Reshaping a nanobody against a tail assembly chaperone

An arginine on a loop marked out an otherwise largely helical site on the target, a tail assembly chaperone from Alcaligenaceae. The binder was a nanobody of 117 residues.

Target sequence: MAFIPAKRPIVAFPISVSVYTEDGSTVELSFTAQYRRAQRQELTDLNDGAVNHGLRSMGREPIEREDGKPIPAWPYDSDDAFLVDRMVGWSGVQNASGGEKPFSKEALAEVLSDYPELVPALFRGFFKAHEGAREKN

Starting nanobody: DVQLVESGGGVVQPGGSLRLSCVASGYTISLNLMGWYRQAPGKEREKVAHIFFNGKLDYADSAKGRFTISRDESKNTVYLQMNSLRPEDTAAYYCRADDWRRKEDYWGQGTLVTVSS

Backbone model:
């Protein structure tokens, strides 16, 4: 197959998170998250900024770039705000009636409120989605 | 409950190598930050290395070029490969994990590394 370059506005990553049921057993929540693609410089800034945001939240010293260039301040008030800004879709998420749950920022906010266990996986998924696919994980 | 269990410590000669392991339970090792710290007798506990959720690494100056932090998500395990060991690397080595949302950190019990002839 010939390589035909095209714009790539969306990146995706498979999400799998185990949650406890009311009886103490576990169920696996699996779906694909879709995000607005960050361009190379924005992605670099988001990667470094997210690390420093987390370090500062723990009272730790931030990392520095080897080239000495400043790392931009993290612009989001919460991980939820980051996800609401960056996610643009999902597939494999169902309504209670069993049909496909359409994506919207409002639906995302509701899901994150009901399933806070998803927040770290979705947050990490953004950065993972920008990496090349791996044969083995 | 979060539990971190280190292993792999021991006695080695200068110039030798050791690989430390930290098996986590109740914590996904790619959540926020996993790391190795060490404390020599009479000294403050100090950072050796961090590995972040996105795979970014951070090393103390004393570890650069000699130590490598890595992880295996399928085994929920973080490693520290220590090469070219020196007597000043003698310390108890502790695994650490952060939960940035809860503003909590967790520590293992430690594994002793002794570098002597």
């Amino acid at each position: 197959m010939a390589f035909i370059p095209a714009k790539r506005p969306i990146v995706a990553f498979p999400i799998s998170v185990s949650v406890y049921t009311e009886d103490g057993s576990t169920v696996e929540l699996s779906f694909t998250a879709q995000y607005r693609r960050a361009q190379r410089q924005e992605l670099t800034d988001l990667n470094d900024g997210a690390v420093n945001h987390g370090l500062r939240s723990m009272g730790r010293e931030p990392i520095e770039r080897e080239d000495g260039k400043p790392i931009p301040a993290w612009p989001y008030d919460s991980d939820d705000a980051f996800l609401v800004d960056r996610m643009v879709g999902w597939s494999g998420v169902q309504n209670a009636s069993g049909g496909e749950k359409p994506f919207s920022k409002e639906a995302l906010a509701e899901v994150l409120s009901d399933y806070p266990e998803l927040v770290p996986a979705l947050f990490r998924g953004f950065f993972k989605a920008h990496e090349g696919a791996r044969e083995k994980n | 409950d979060v539990q971190l269990v280190e292993s792999g410590g021991g006695v080695v000669q200068p110039g030798g190598s050791l690989r430390l392991s930290c098996v986590a339970s109740g914590y996904t090792i790619s959540l926020n930050l996993m790391g190795w710290y060490r404390q020599a007798p009479g000294k403050e506990r100090e950072k050796v290395a961090h590995i972040f959720f996105n795979g970014k690494l951070d090393y103390a100056d004393s570890a650069k070029g000699r130590f490598t932090i890595s992880r295996d998500e399928s085994k929920n395990t973080v490693y520290l490969q220590m090469n070219s060991l020196r007597p000043e690397d003698t310390a108890a080595y502790y695994c650490r994990a952060d939960d940035w949302r809860r503003k909590e950190d967790y520590w293992g019990q430690g594994t002793l590394v002794t570098v002597s002839s």

All structures and binding changes were computed, and none was confirmed by measurement. Numbering is sequential along each chain, without an antibody scheme.

At the start, the nanobody's CDR3 loop lay against that arginine, target R60, and nearby M58. CDR2 covered a hydrophobic surface including target V51, L55, F123 and F127, while CDR1 reached target R124. Each trial made replacements in the incumbent, the best nanobody so far.

Trial 1. F to Y at position 52 with R to I at position 101, set against the incumbent, was a predicted tie. In CDR2, Y52 rested on target V51, L55 and I63 just as phenylalanine had, suggesting room for the hydroxyl. In CDR3, I101 settled against target P120, which the arginine had only grazed. Neither replacement was kept.

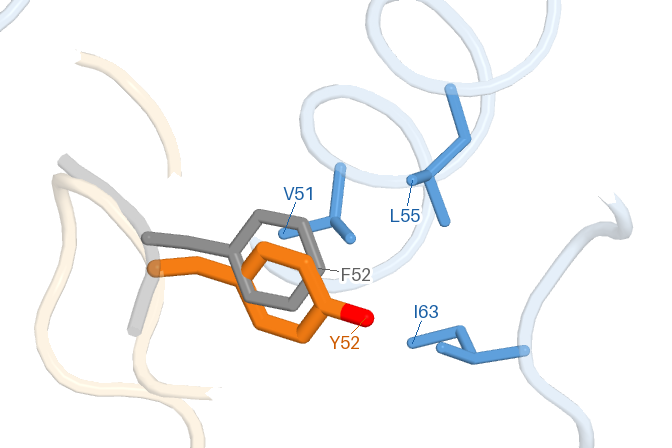
F to Y at position 52, with the old side chain gray, the new one orange, and target V51, L55 and I63 blue. Here and below, any dashes link polar atoms that lie close in one sampled model; the text counts only contacts that most of the models share.

Trial 2. F to W at position 52 with R to Q at position 101 appeared detrimental to predicted binding. Q101 gained a hydrogen bond to target D79, but binder positions 52 and 58 both lost touch with target I63. The larger ring may have fitted less well, although its effect was not separated from the glutamine's. The incumbent stood.

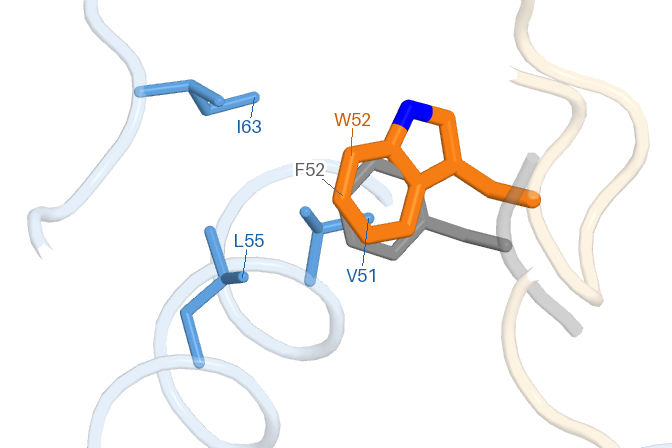
F to W at position 52, beside target V51, L55 and I63.

Trial 3. The computed binding outcome for F to L at position 52, compared with the incumbent, was a loss. Leucine held target V51 but no longer reached L55 or I63. Nearby, binder N54 lost its hydrogen bond to the backbone of target N47, and binder D58 parted from target I63. Hydrophobicity alone seemed insufficient without the reach of a flat ring.

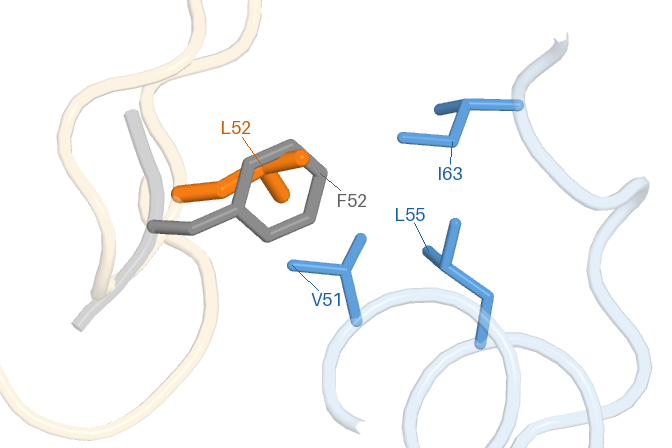
F to L at position 52, beside target V51, L55 and I63.

Trial 4. According to the model, F to L at position 52 with D to S at position 98 likely diminished binding greatly. L52 behaved as before. In CDR3, D98 had lain against target M58 and formed a salt bridge with R60, whereas serine scarcely reached either. Since leucine alone had cost less, the extra loss pointed to position 98.

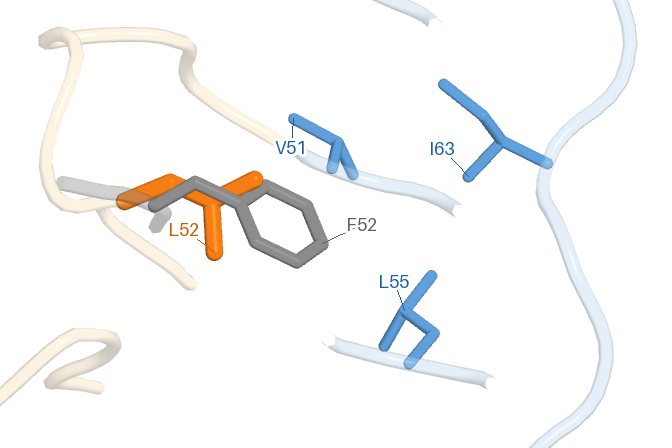
F to L at position 52, with target V51, L55 and I63.

Trial 5. Per the prediction, R to L at position 96 with D to W at position 99 appeared to boost binding. Binder R96 had held a positive charge close to target R60, and leucine preserved the contact without the charge. W99 found no lasting partner, while binder L31 and F53 gained contacts with target R124. Relief of repulsion was a plausible cause, though not an isolated one. Both replacements entered the new incumbent.

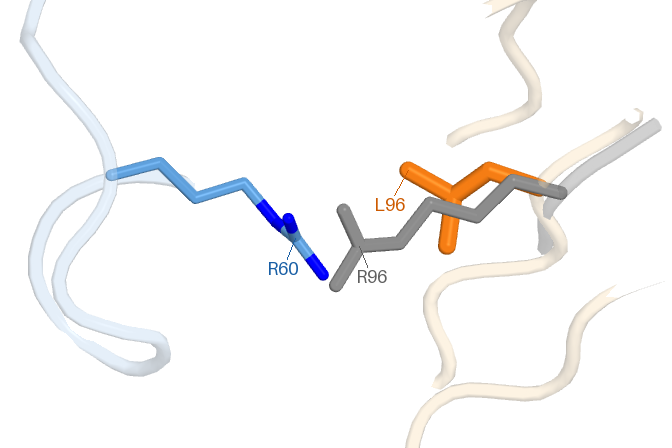
R to L at position 96, beside target R60.

Trial 6. F to H at position 53 with D to V at position 98 left a large predicted advantage with the incumbent. F53 had nestled among target A50, F123, R124 and F127, and D98 had paired with target R60. The variant could not be placed reliably, so its contacts were unknown. A more polar ring, a missing charge or both may have been responsible.

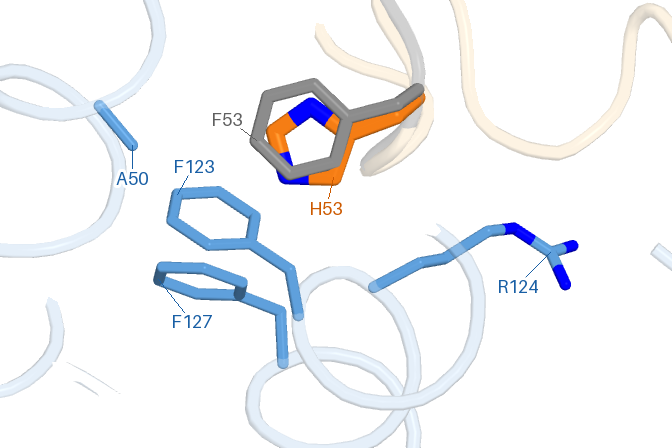
F to H at position 53, laid onto the earlier design's pose, with target A50, F123, R124 and F127.

Trial 7. F to I at position 52 with D to S at position 58 appeared highly detrimental to modelled binding. Like leucine, isoleucine retained only target V51. Serine gave up the aspartate's contact with target I63, and CDR1 lost contacts with target R124. Shortening both CDR2 side chains probably left the hydrophobic surface poorly covered.

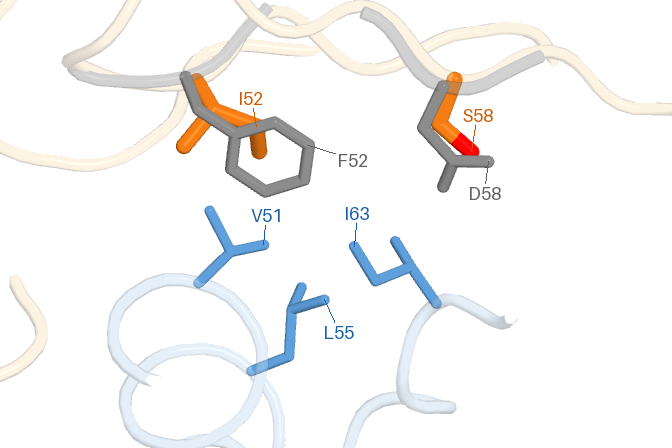
F to I at position 52 and D to S at position 58, with target V51, L55 and I63.

Trial 8. For F to A at position 53, the predicted binding outcome against the incumbent was a large loss. No dependable arrangement of the complex emerged. A methyl group could hardly fill the ring's place against target A50, F123, R124 and F127, so this single replacement suggested that F53 was an anchor.

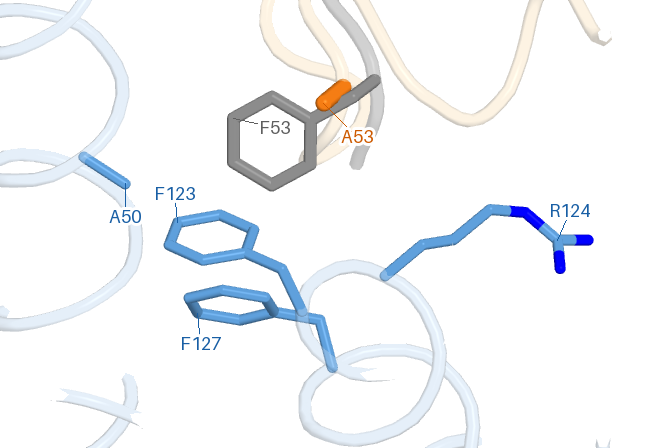
F to A at position 53, among target A50, F123, R124 and F127.

Trial 9. From what the model said, W to V at position 100 with D to F at position 105 likely weakened binding severely. In the incumbent's CDR3, W100 had covered target G54, S57 and M58, while D105 had touched M58 and formed a salt bridge with R60. The variant's placement was uncertain. It lacked both a broad ring and a complementary charge, and either could have mattered.

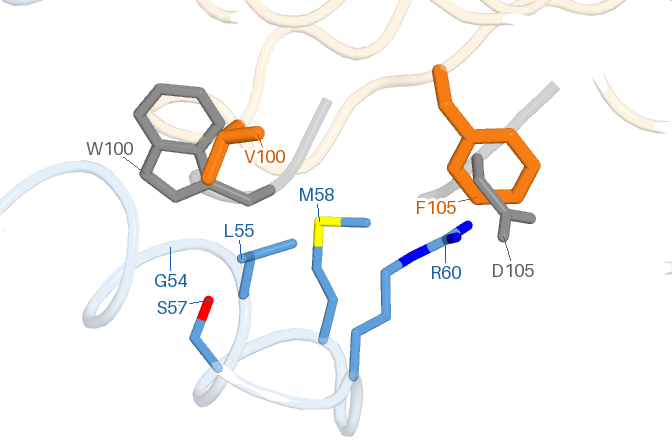
W to V at position 100 and D to F at position 105, with target G54, S57, M58 and R60.

Trial 10. In the calculation, I to F at position 29 with W to D at position 99 appeared to improve binding. In CDR1, I29 had lacked a stable partner, whereas F29 lay against target E117 and made a backbone hydrogen bond to R124. Binder S30 lost its own backbone bond to that arginine, and framework E73 regained a salt bridge with target K128. The restored D99 only brushed target M58. The contacts suggested a resettled CDR1, but credit belonged to the pair, and both were carried forward.

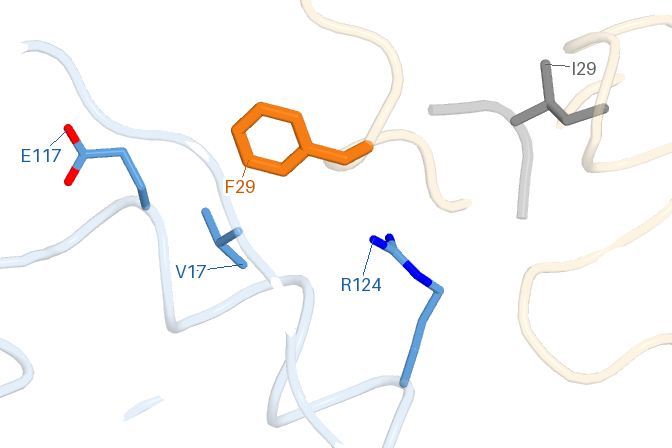
I to F at position 29, with the old binder laid onto the new pose beside target V17, E117 and R124.

Trial 11. N to T at position 54 versus the incumbent gave the predicted advantage to the variant. Asparagine had touched target N47 and hydrogen bonded to it. Threonine did both, adding a backbone hydrogen bond to N47 and contact with target F127. Its hydroxyl and methyl groups probably suited this boundary between polar and hydrophobic surface. Although binder F52 parted from target I63, and binder F53 from target A50 and V51, the variant became the incumbent.

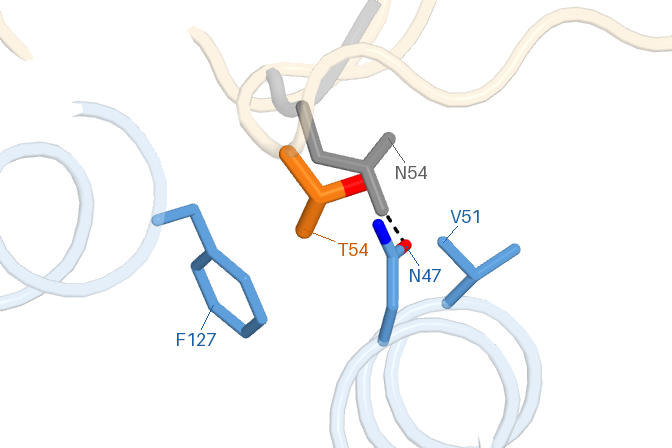
N to T at position 54, with target N47, V51 and F127.

Trial 12. D to N at position 98 with W to Y at position 100 appeared very harmful to computed binding. N98 still touched target M58, but its neutral amide could not form the salt bridge with R60. Y100 kept target M58 and hydrogen bonded to D79, while losing the tryptophan's contacts with V51 and G54. The new bond apparently did not repay these losses.

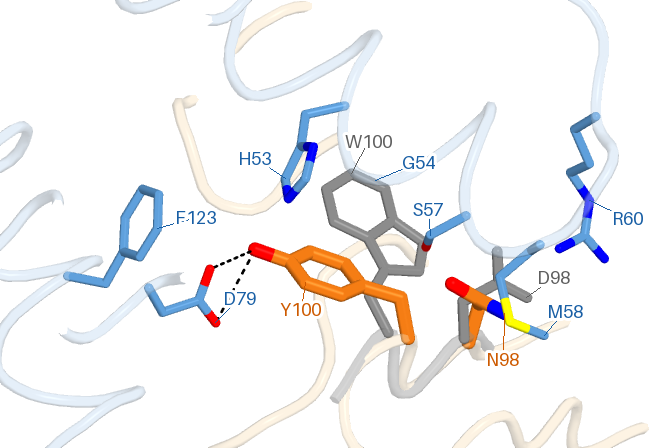
W to Y at position 100 and D to N at position 98, with target G54, M58, R60 and D79.

Trial 13. The modelled binding outcome for K to R at position 56 with W to H at position 100, relative to the incumbent, was a heavy loss. In CDR2, R56 preserved the lysine's salt bridge with target D48 and contact with I63, and also reached V51. H100 stayed on target G54 and M58 but lost V51, and binder R101 lost its salt bridge with target D80. The smaller ring seemed the likelier cause, though it was not tested alone.

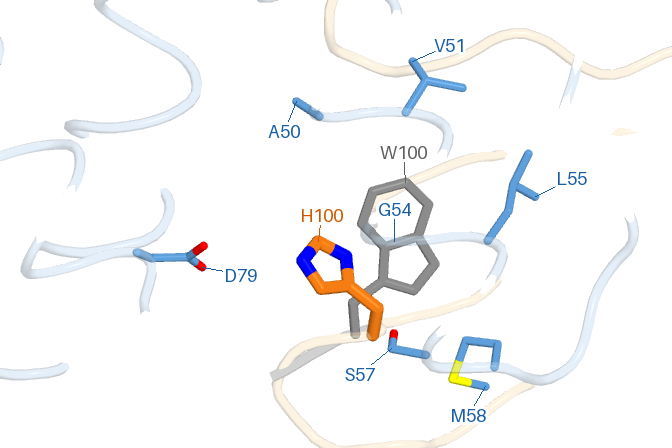
W to H at position 100, with target V51, G54 and M58.

Trial 14. By the model's account, D to F at position 98 likely reduced binding sharply. The ring lay against target M58 and R60, but the salt bridge vanished, as did the contact between binder L96 and R60. A new hydrogen bond from binder Y37 to that arginine did not rescue the variant. Added packing seemed a poor substitute for negative charge.

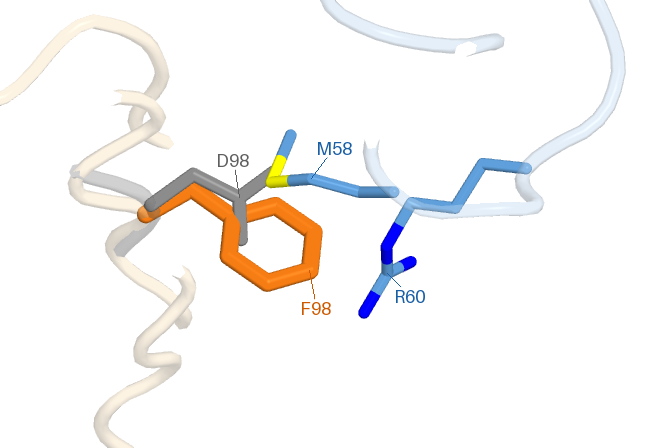
D to F at position 98, beside target M58 and R60.

Trial 15. Per the prediction, F to M at position 52 with F to Y at position 53 appeared to compromise binding badly. M52 retained target V51 and L55, while Y53 retained target F123 and R124 but lost F127. The hydroxyl may have been awkward to bury, or methionine too flexible, but the modest change in contacts did not explain so large a loss.

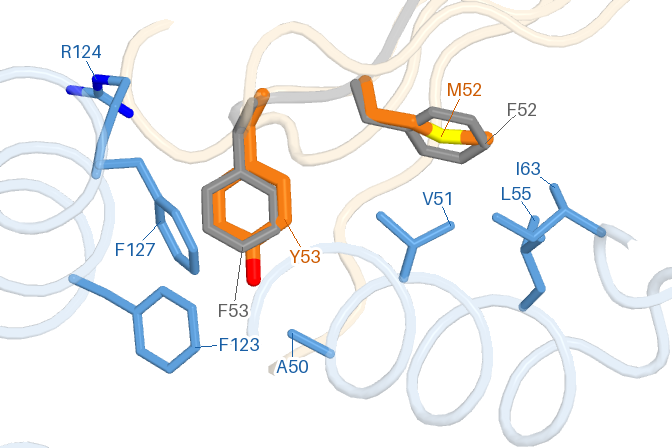
F to Y at position 53 and F to M at position 52, with target V51, L55, F123, R124 and F127.

Trial 16. F to L at position 29 with D to E at position 98, matched against the incumbent, produced a tie in predicted binding. L29 touched target V17 and kept the backbone hydrogen bond to R124. E98 preserved both the contact with target M58 and the salt bridge with R60, suggesting that charge mattered more here than exact length. The incumbent was retained.

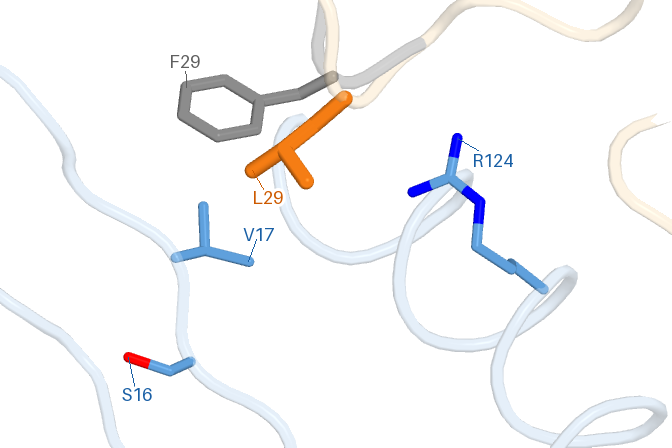
F to L at position 29, with target S16, V17 and R124.

Trial 17. L to K at position 96 with K to V at position 103 appeared strongly detrimental to predicted binding. V103 rested on target M58, which K103 had only skimmed. However, K96 put a positive charge back beside target R60, and binder R101 lost its salt bridge with target D80. Repulsion fitted both this result and trial 5, although each involved a second replacement.

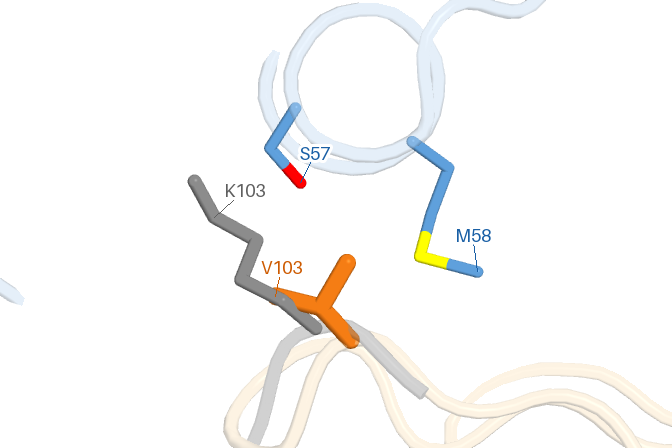
K to V at position 103, beside target S57 and M58.

The best design overall came from trial 11 and was predicted to bind far better than the start. It carried I to F at position 29, N to T at position 54 and R to L at position 96, with position 99 back at its original aspartate.

Final nanobody: DVQLVESGGGVVQPGGSLRLSCVASGYTFSLNLMGWYRQAPGKEREKVAHIFFTGKLDYADSAKGRFTISRDESKNTVYLQMNSLRPEDTAAYYCLADDWRRKEDYWGQGTLVTVSS

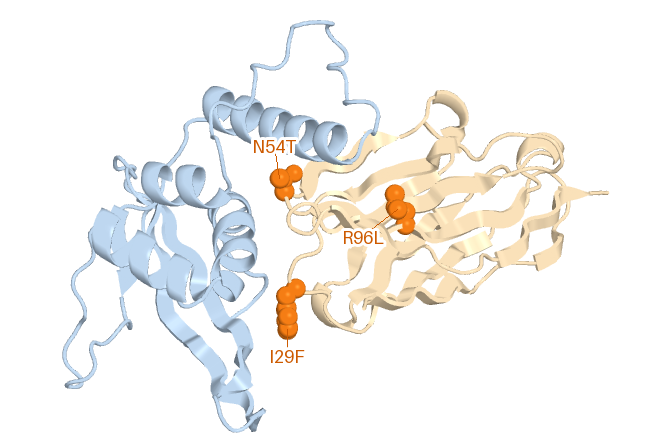
The final complex, with the target pale blue, the binder pale orange and side chains that differ from the start as orange spheres.

The predictions favored a binder with aromatic side chains on the target's helices: F52 over target V51 and L55, F53 against target F123, R124 and F127, and W100 across target V51, G54 and M58. Tyrosine seemed tolerable at position 52. Beside target R60, they favored an acid at binder position 98, either aspartate or glutamate, and neutral leucine at 96, with binder D105 supplying another salt bridge. Threonine at 54 suited target N47 and F127, while phenylalanine or leucine at 29 supported a backbone bond to target R124.

The clearest things to avoid, on these predictions, were removing the ring at binder position 52 or 53 and removing the charge at 98. Paired replacements also argued, less directly, against a smaller side chain at 100 or a positive charge at 96.